# Shaping a minibinder against a Pseudomonas TIGR02444 family protein

The target is a TIGR02444 family protein from Pseudomonas, and the sequence used may be one domain of it.

Target sequence: MPKDLWDFALALYALPGVEEACLRAQDAGENVCLLLCGAWLESRRIAWRADRQRLLQNLTQAHESAFIAPLRALRNSWRSAAASDTEVAVLREEVKQLELRAERLLLQRLQAACQSWPGDMSGGDAGACHSWARHLTDDATLRQLLRYESAG

Its binding site is built from helices and offers nonpolar, basic and acidic side chains to an 82-residue minibinder.

Starting binder: MKKYKLTEEQKQALKILQEELKKNGIDLDEDLEDEEGEYEEYFVEIAKEALAILSESLDNGNIFSYQRAIDEVLELAEKYKQ

Co-folded model of the target and the binder:
Amino acid sequence: MPKDLWDFALALYALPGVEEACLRAQDAGENVCLLLCGAWLESRRIAWRADRQRLLQNLTQAHESAFIAPLRALRNSWRSAAASDTEVAVLREEVKQLELRAERLLLQRLQAACQSWPGDMSGGDAGACHSWARHLTDDATLRQLLRYESAG
Amino acid sequence: MKKYKLTEEQKQALKILQEELKKNGIDLDEDLEDEEGEYEEYFVEIAKEALAILSESLDNGNIFSYQRAIDEVLELAEKYKQ
Repeated sequence: MPKDLWDFALALYALPGVEEACLRAQDAGENVCLLLCGAWLESRRIAWRADRQRLLQNLTQAHESAFIAPLRALRNSWRSAAASDTEVAVLREEVKQLELRAERLLLQRLQAACQSWPGDMSGGDAGACHSWARHLTDDATLRQLLRYESAG
Repeated sequence: MKKYKLTEEQKQALKILQEELKKNGIDLDEDLEDEEGEYEEYFVEIAKEALAILSESLDNGNIFSYQRAIDEVLELAEKYKQ
């Protein structure tokens, strides 16, 4: 199991059904970087706590509003012009690349914010509600898929 | 064998493909563009398809969808090398 959040997220996303469920959750307004970070924390036996979730959600929301959402809105507003103007289409692809870099940066910041949190395998009682996914998404499929092997 | 000039969009997609393939140990660093700035037809078709795959993953997906799309493009490139 990869220790780095990036490698973990890529491996998890490649599992059958995970991408499709994540895209559905994304369409419903959930952040996939945060969801995969939650699964990573669960795999490291880092207990869910409300203050931990608030910290990660606030970081995610701030990053989304400052960087990702404006870039996404910009490229969406150019969709029509790009369809009929090749030079605008190239420019629009550059904006998509910036959006990808902003998402990569978010994942890095999430890892930095939580990677020093201790695993709590012995303390167990807060872990009776083990699932970060249960608290981060309303999607039933993701709640099932993102709890893989972390139940052990 | 017909040769074509690529659009700037297609050139960018081909550059992305070359870079990603190189990262994965597949070097397409032969001179794809001839001395007159033209490309063989099969490279034009690869560039078009790669662009569509990568661009769609960005429009409707996220950074993780993009990385999976890179795998799809690599598979496409291997088919053309067969």

All structures and binding effects here are computed predictions, which experiments might not bear out. Each candidate is made from the current lead, the best design so far. Mutated positions always belong to the binder, and the residues they contact belong to the target.

## The periphery and helix 3

The first candidate combines E to F at position 33, in a loop, with Y to R at position 80, in helix 3. Neither original residue has a steady target contact. Predicted affinity stands about level with that of the starting design, which remains the lead. The new side chains do not engage the target either, which probably explains the result.

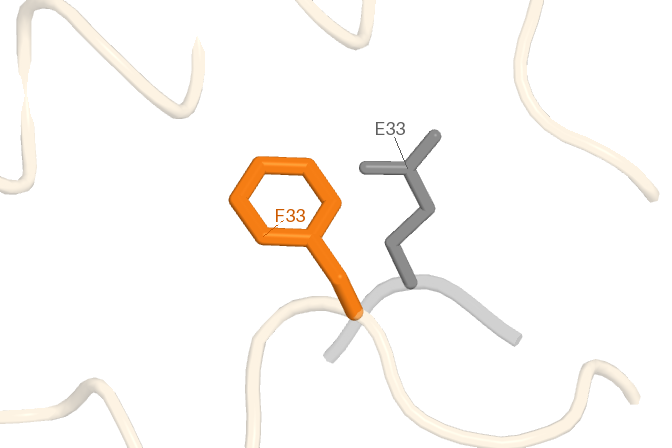
E to F at position 33, with the old side chain gray and the new one orange; target residues, blue in close-ups, are too distant to appear. The close-ups each come from a single predicted structure, whose polar contacts are dashed; a bond that most other predictions lack is treated as absent in the text.

E to K at position 9 alters a helix 1 residue lying against target V90, while Y to R at position 66 alters a helix 3 residue against L100. Predicted binding is left essentially unchanged, and neither is kept. Binder K9 meets target T86, and R66 retains L100 while forming a salt bridge with E93. Binder S55 loses its hydrogen bonds, so gains and losses may cancel.

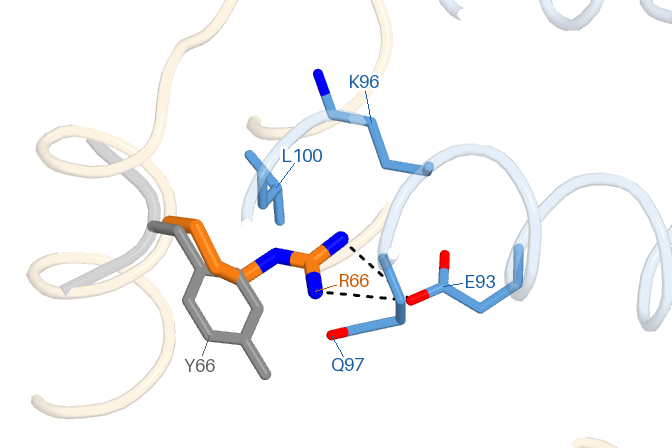
Y to R at position 66, with target E93, K96, Q97 and L100.

## The basic cluster and neighboring surfaces

Q to Y at position 12 replaces a helix 1 residue that grazes target V90 and E94. With it, D to E at position 59 lengthens a helix 2 acid paired with the target's basic cluster of R75, R79, R92 and K96. The binder is expected to bind more tightly, and this candidate becomes the current lead. Y12 rests on target V90, E93 and E94, while E59 preserves the salt bridges. The ring's broader surface or the acid's longer reach could be responsible.

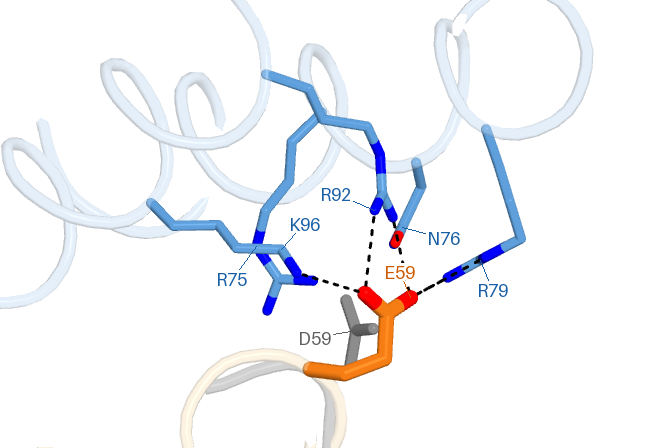
D to E at position 59, with target R75, R79, R92 and K96.

Y to E at position 12 exchanges that ring for an acid, and I to Y at position 63 enlarges a helix 3 residue touching target W6, L100 and E103. This binder is predicted to stick far worse than the current lead. No reliable bound arrangement emerges. The acid may be repelled by target E93 and E94, and the tyrosine may be too bulky.

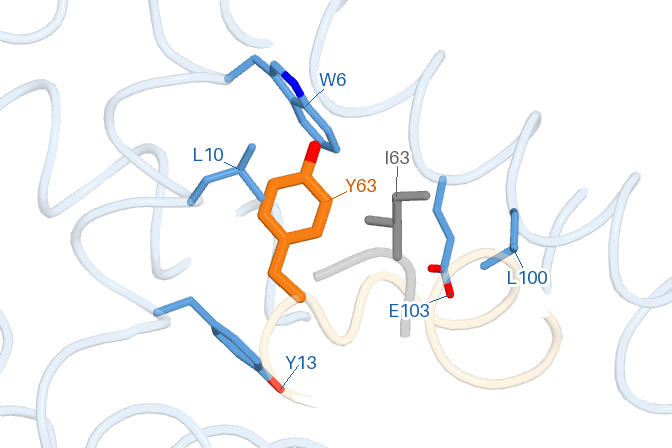
I to Y at position 63, overlaid on the earlier pose, with target W6, L100 and E103.

The next candidate pairs I to V at position 16, which brushes target Q97 from helix 1, with L to F at position 58, which lies against K96 and L100 from helix 2. The computed result is a loss in affinity. V16 has no steady contact, and F58 meets target E93 and K96 but not L100. Leucine may fit that nonpolar neighbor better.

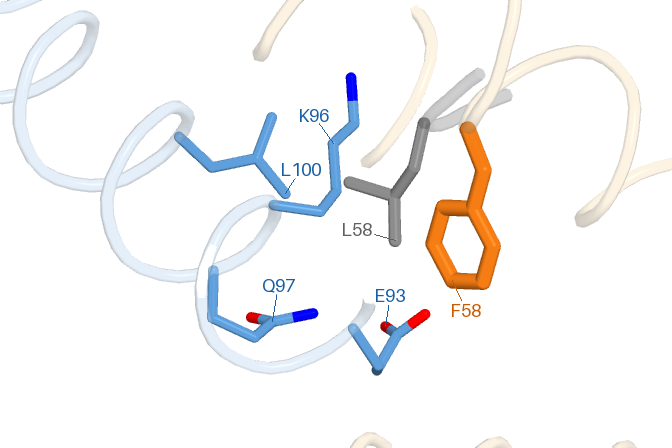
L to F at position 58, with target E93, K96, Q97 and L100.

E to P at position 59 replaces the acid facing the basic cluster, and S to P at position 65 replaces a helix 3 residue hydrogen-bonded to target Y13 and E19. Predicted affinity stands far below that of the current lead, and the binder cannot be placed with confidence. Proline supplies neither charge nor hydroxyl and may distort both helices.

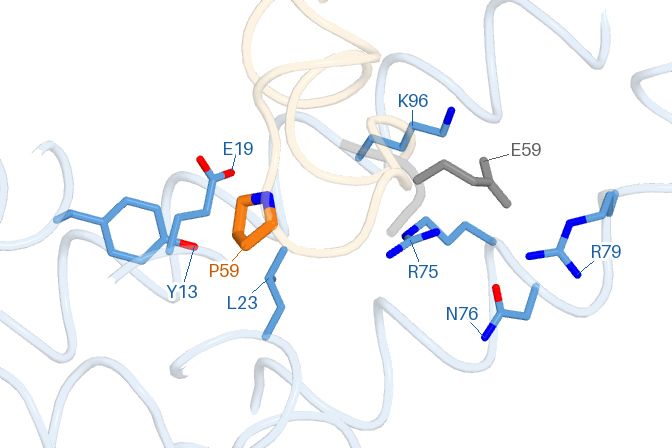
E to P at position 59, overlaid on the earlier pose, with target R75, R79 and K96.

## The connecting loop and the nonpolar pocket

L to V at position 58 shortens the side chain against target K96 and L100. G to P at position 61 stiffens a loop residue whose backbone bonds to target Q26. With both introduced, predicted binding is weakened. V58 loses steady contact, P61 leans on target R75 and K96, and binder E59 loses its bridges to those same residues. The proline may be displacing the acid's partners.

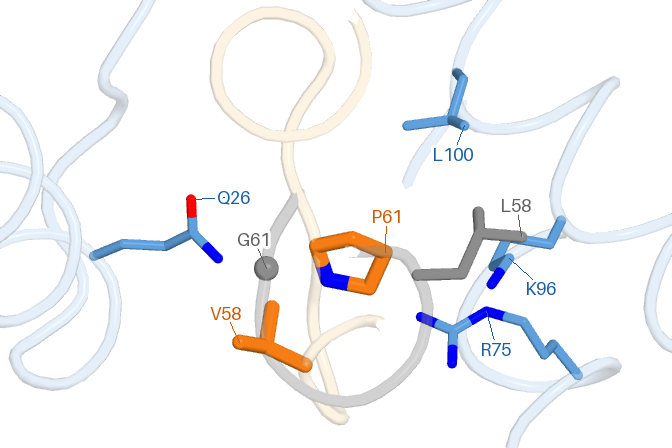
L to V at position 58 and G to P at position 61, with the old binder overlaid on the new pose beside target Q26, R75, K96 and L100.

Y to N at position 12 replaces the ring over target V90, E93 and E94, while S to Y at position 65 puts a ring where serine bonds to Y13 and E19. The binder is expected to bind far less tightly. There is no dependable complex to inspect, but lost packing at 12 and crowding at 65 are both plausible.

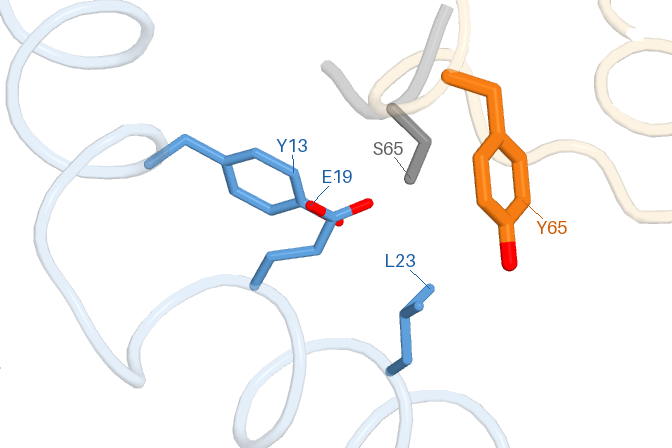
S to Y at position 65, overlaid on the earlier pose, with target Y13, E19 and L23.

G to F at position 61 adds a side chain beside target Q26, and Y to N at position 66 shrinks one against L100. This binder is predicted to hold far worse than the current lead. F61 keeps the backbone bond and spreads over target R75, K96, E99 and L100, and N66 still reaches L100. However, binder L58 leaves L100, and E59 loses target R75 and R92. The added contacts seem to displace more useful ones.

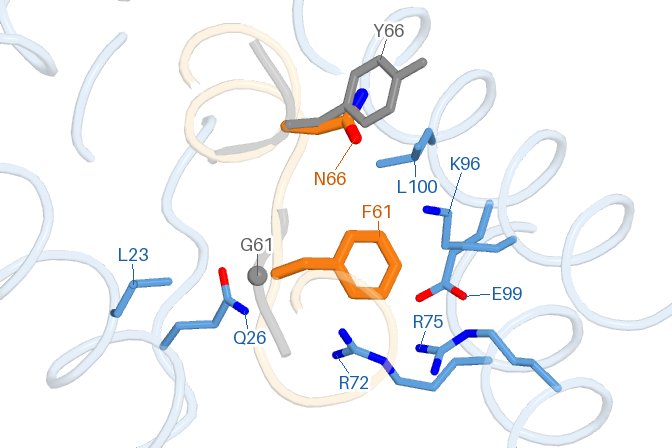
G to F at position 61 and Y to N at position 66, with target Q26, R75, K96, E99 and L100.

Y to I at position 12, over target V90, E93 and E94, accompanies F to L at position 64. Binder F64, in helix 3, occupies a pocket of target W6, A9, Y13, V32, C33, L36 and L107. The prediction is a large loss in affinity, with the binder's placement uncertain. Leucine may underfill the pocket, although the other lost ring could also matter.

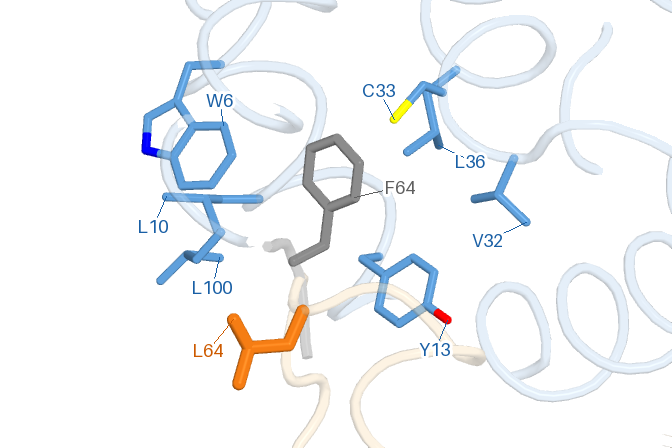
F to L at position 64, with target W6, Y13, V32, C33 and L36.

## Helix 1 and the target's acidic stretch

E to V at position 9 replaces an acid that, in the current lead, touches target A89 and lies near the like-charged E93. A to F at position 13 enlarges a residue with no steady contact. Predicted affinity stands above that of the current lead, and both mutations are carried forward. V9 keeps A89, and F13 reaches target E93. Relief of repulsion and added packing may each contribute.

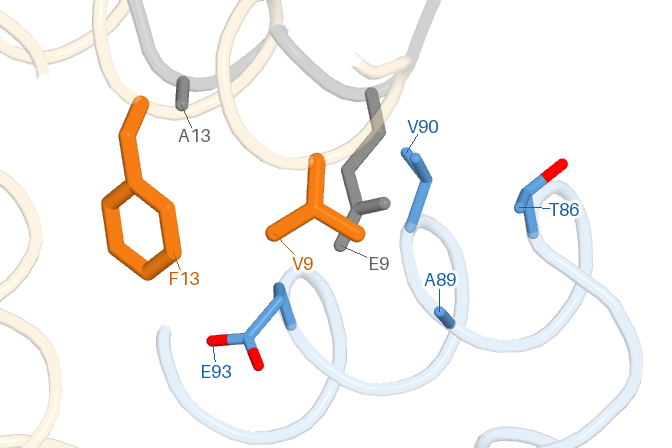
E to V at position 9 and A to F at position 13, with target T86, A89, V90 and E93.

V to E at position 9 and Y to E at position 12 place acids where the binder touches target A89, V90, E93 and E94. Introducing them weakens modelled binding. E9 has no steady partner, E12 shifts to target T86, and binder E59 loses its bridge to K96. The target's acidic stretch probably disfavors more negative charge.

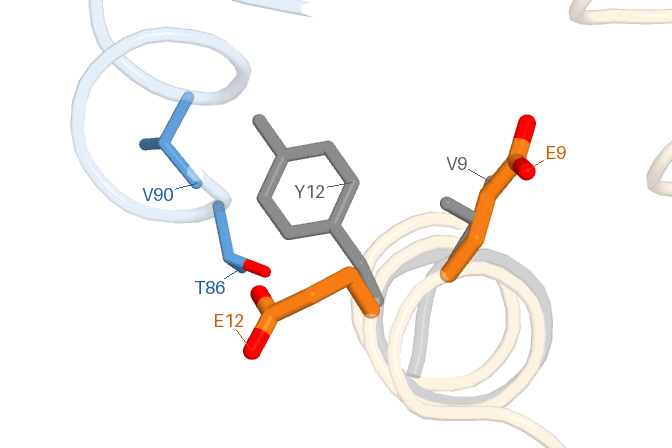
V to E at position 9 and Y to E at position 12, with the old binder overlaid on the new pose beside target T86 and V90.

## Contacts across the three helices

L to W at position 58 enlarges the residue on target K96 and L100, and Q to W at position 67 enlarges a helix 3 residue on W6 and L10. The binder is expected to bind much less tightly. W58 keeps its partners, but W67 loses L10 and binder G61 loses its bond to Q26. The large rings may keep the binder from seating closely.

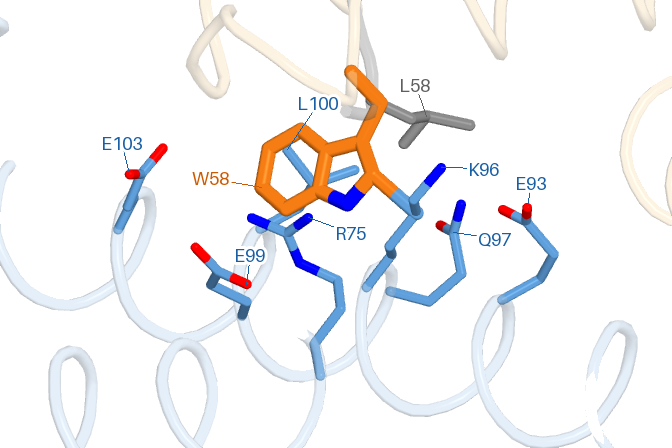
L to W at position 58, with target R75, K96, Q97 and L100.

V to M at position 9, against target A89, comes with E to M at position 59, at the basic cluster. This binder is predicted to stick far worse than the current lead, and no trustworthy complex results. Methionine cannot form salt bridges, which makes position 59 the likelier cause, though its effect is not isolated.

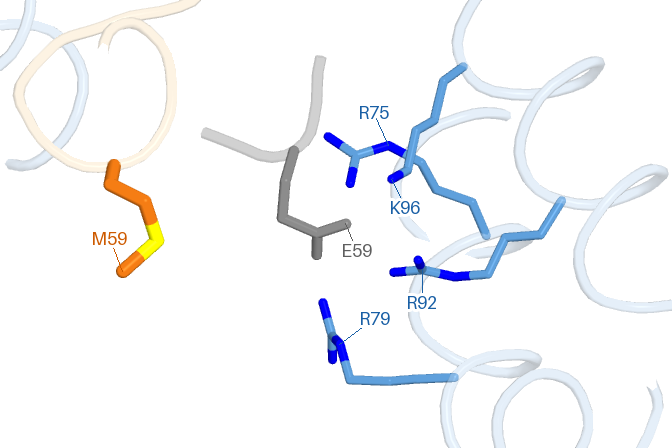
E to M at position 59, overlaid on the earlier pose, with target R75, R79, R92 and K96.

F to K at position 13, against target E93, is paired with Q to W at position 67, against W6 and L10. The computed outcome is a large loss in affinity. K13 finds no steady partner despite its complementary charge, and helix 1 also loses contacts at positions 8, 9 and 12. W67 keeps both partners here, so a loosened helix 1 is a plausible cause. Yet both candidates carrying W67 fare badly, so it too is suspect.

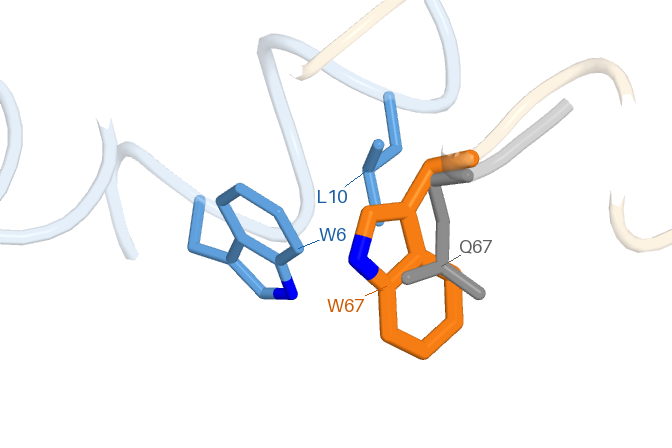
Q to W at position 67, with target W6 and L10.

V to I at position 9 adds a little bulk against target A89. R to Y at position 68 replaces a helix 3 residue that lies on target Y13 and A14 and pairs with E19. Predicted affinity falls far below that of the current lead, leaving the binding geometry unresolved. Tyrosine's inability to form the salt bridge is a reasonable explanation, although isoleucine may contribute.

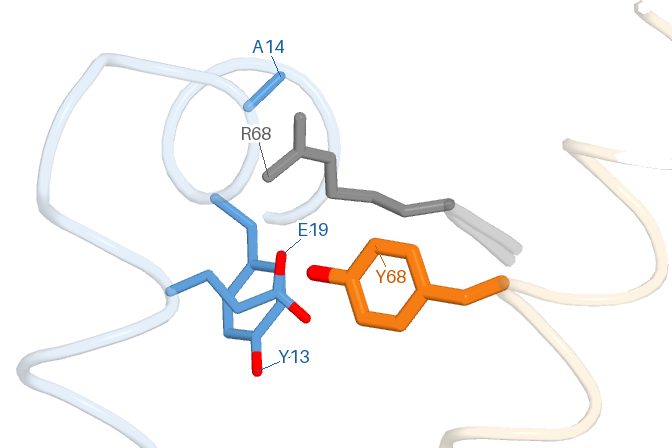
R to Y at position 68, overlaid on the earlier pose, with target Y13, A14 and E19.

E to P at position 8 changes a helix 1 residue touching target T86, and Y to K at position 80 changes one without steady contact. Predicted binding is improved, and this candidate becomes the current lead. P8 still meets T86 and K80 remains unengaged, so local contacts do not explain the gain. Elsewhere, binder S55 gains hydrogen bonds to target E93 and K96, and L58 reaches Q97. Proline often suits the start of a helix and may steady this one.

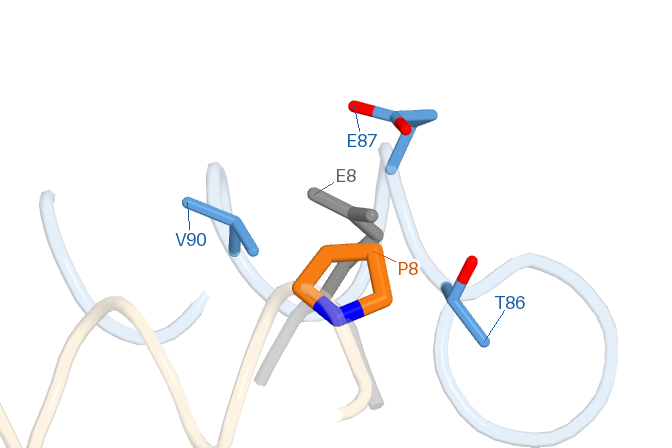
E to P at position 8, with target T86, E87 and V90.

S to F at position 55 replaces the helix 2 serine bonded to target E93 and K96, and F to R at position 64 replaces the ring in the nonpolar pocket. The binder is expected to bind far less tightly, and no convincing bound structure is found. Burying a charge and giving up the serine's hydrogen bonds could both be costly.

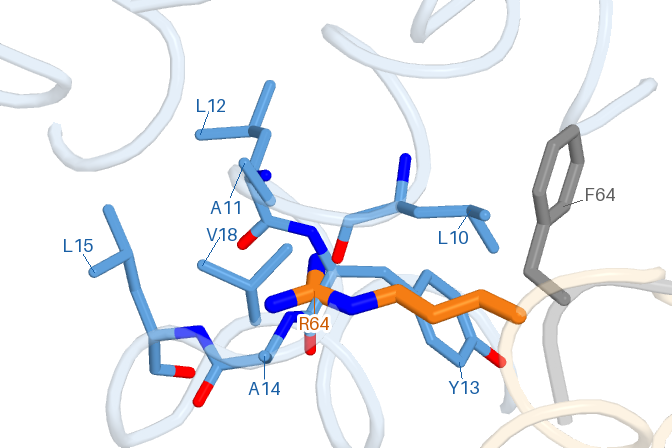
F to R at position 64, overlaid on the earlier pose, with target L10, Y13, A14 and V18.

## What the target asks of a binder

The best design carries P8, V9, Y12, F13, E59 and K80. It is predicted to bind far better than the starting design, with a confidently modelled interface.

Final binder: MKKYKLTPVQKYFLKILQEELKKNGIDLDEDLEDEEGEYEEYFVEIAKEALAILSESLENGNIFSYQRAIDEVLELAEKKKQ

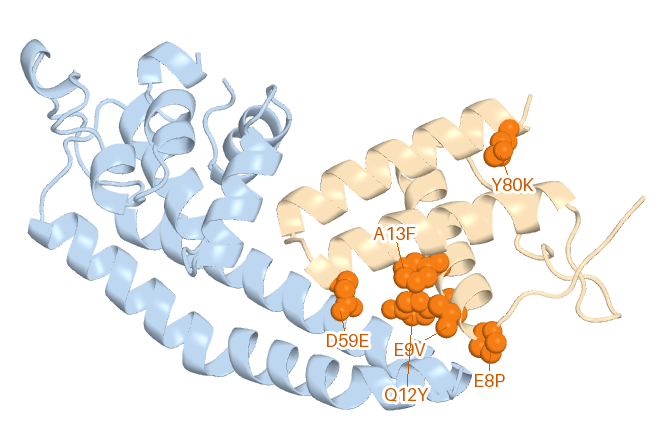
The final complex, with the target pale blue, the binder pale orange and side chains that differ from the start as orange spheres.

Because the mutations come in pairs, preferences at single positions are inferences. The predictions favor a nonpolar anchor, with binder F64 in the pocket and I63 and L58 against target L100. They also favor matched charges: an acid at binder position 59 for the basic cluster, and arginine at 68 for target E19. Small residues suit positions 55, 61 and 65, where serine or the glycine backbone supplies hydrogen bonds. On helix 1, the favored combination is proline at 8, valine at 9 and aromatic rings at 12 and 13.

The predictions argue against acids facing target E93 and E94, lysine at 13, loss of charge at 59 or 68, and leucine or arginine at 64. They also disfavor proline at 59, 61 or 65, and large rings at 55, 58, 61, 63, 65 or 67, even where a ring adds contacts of its own.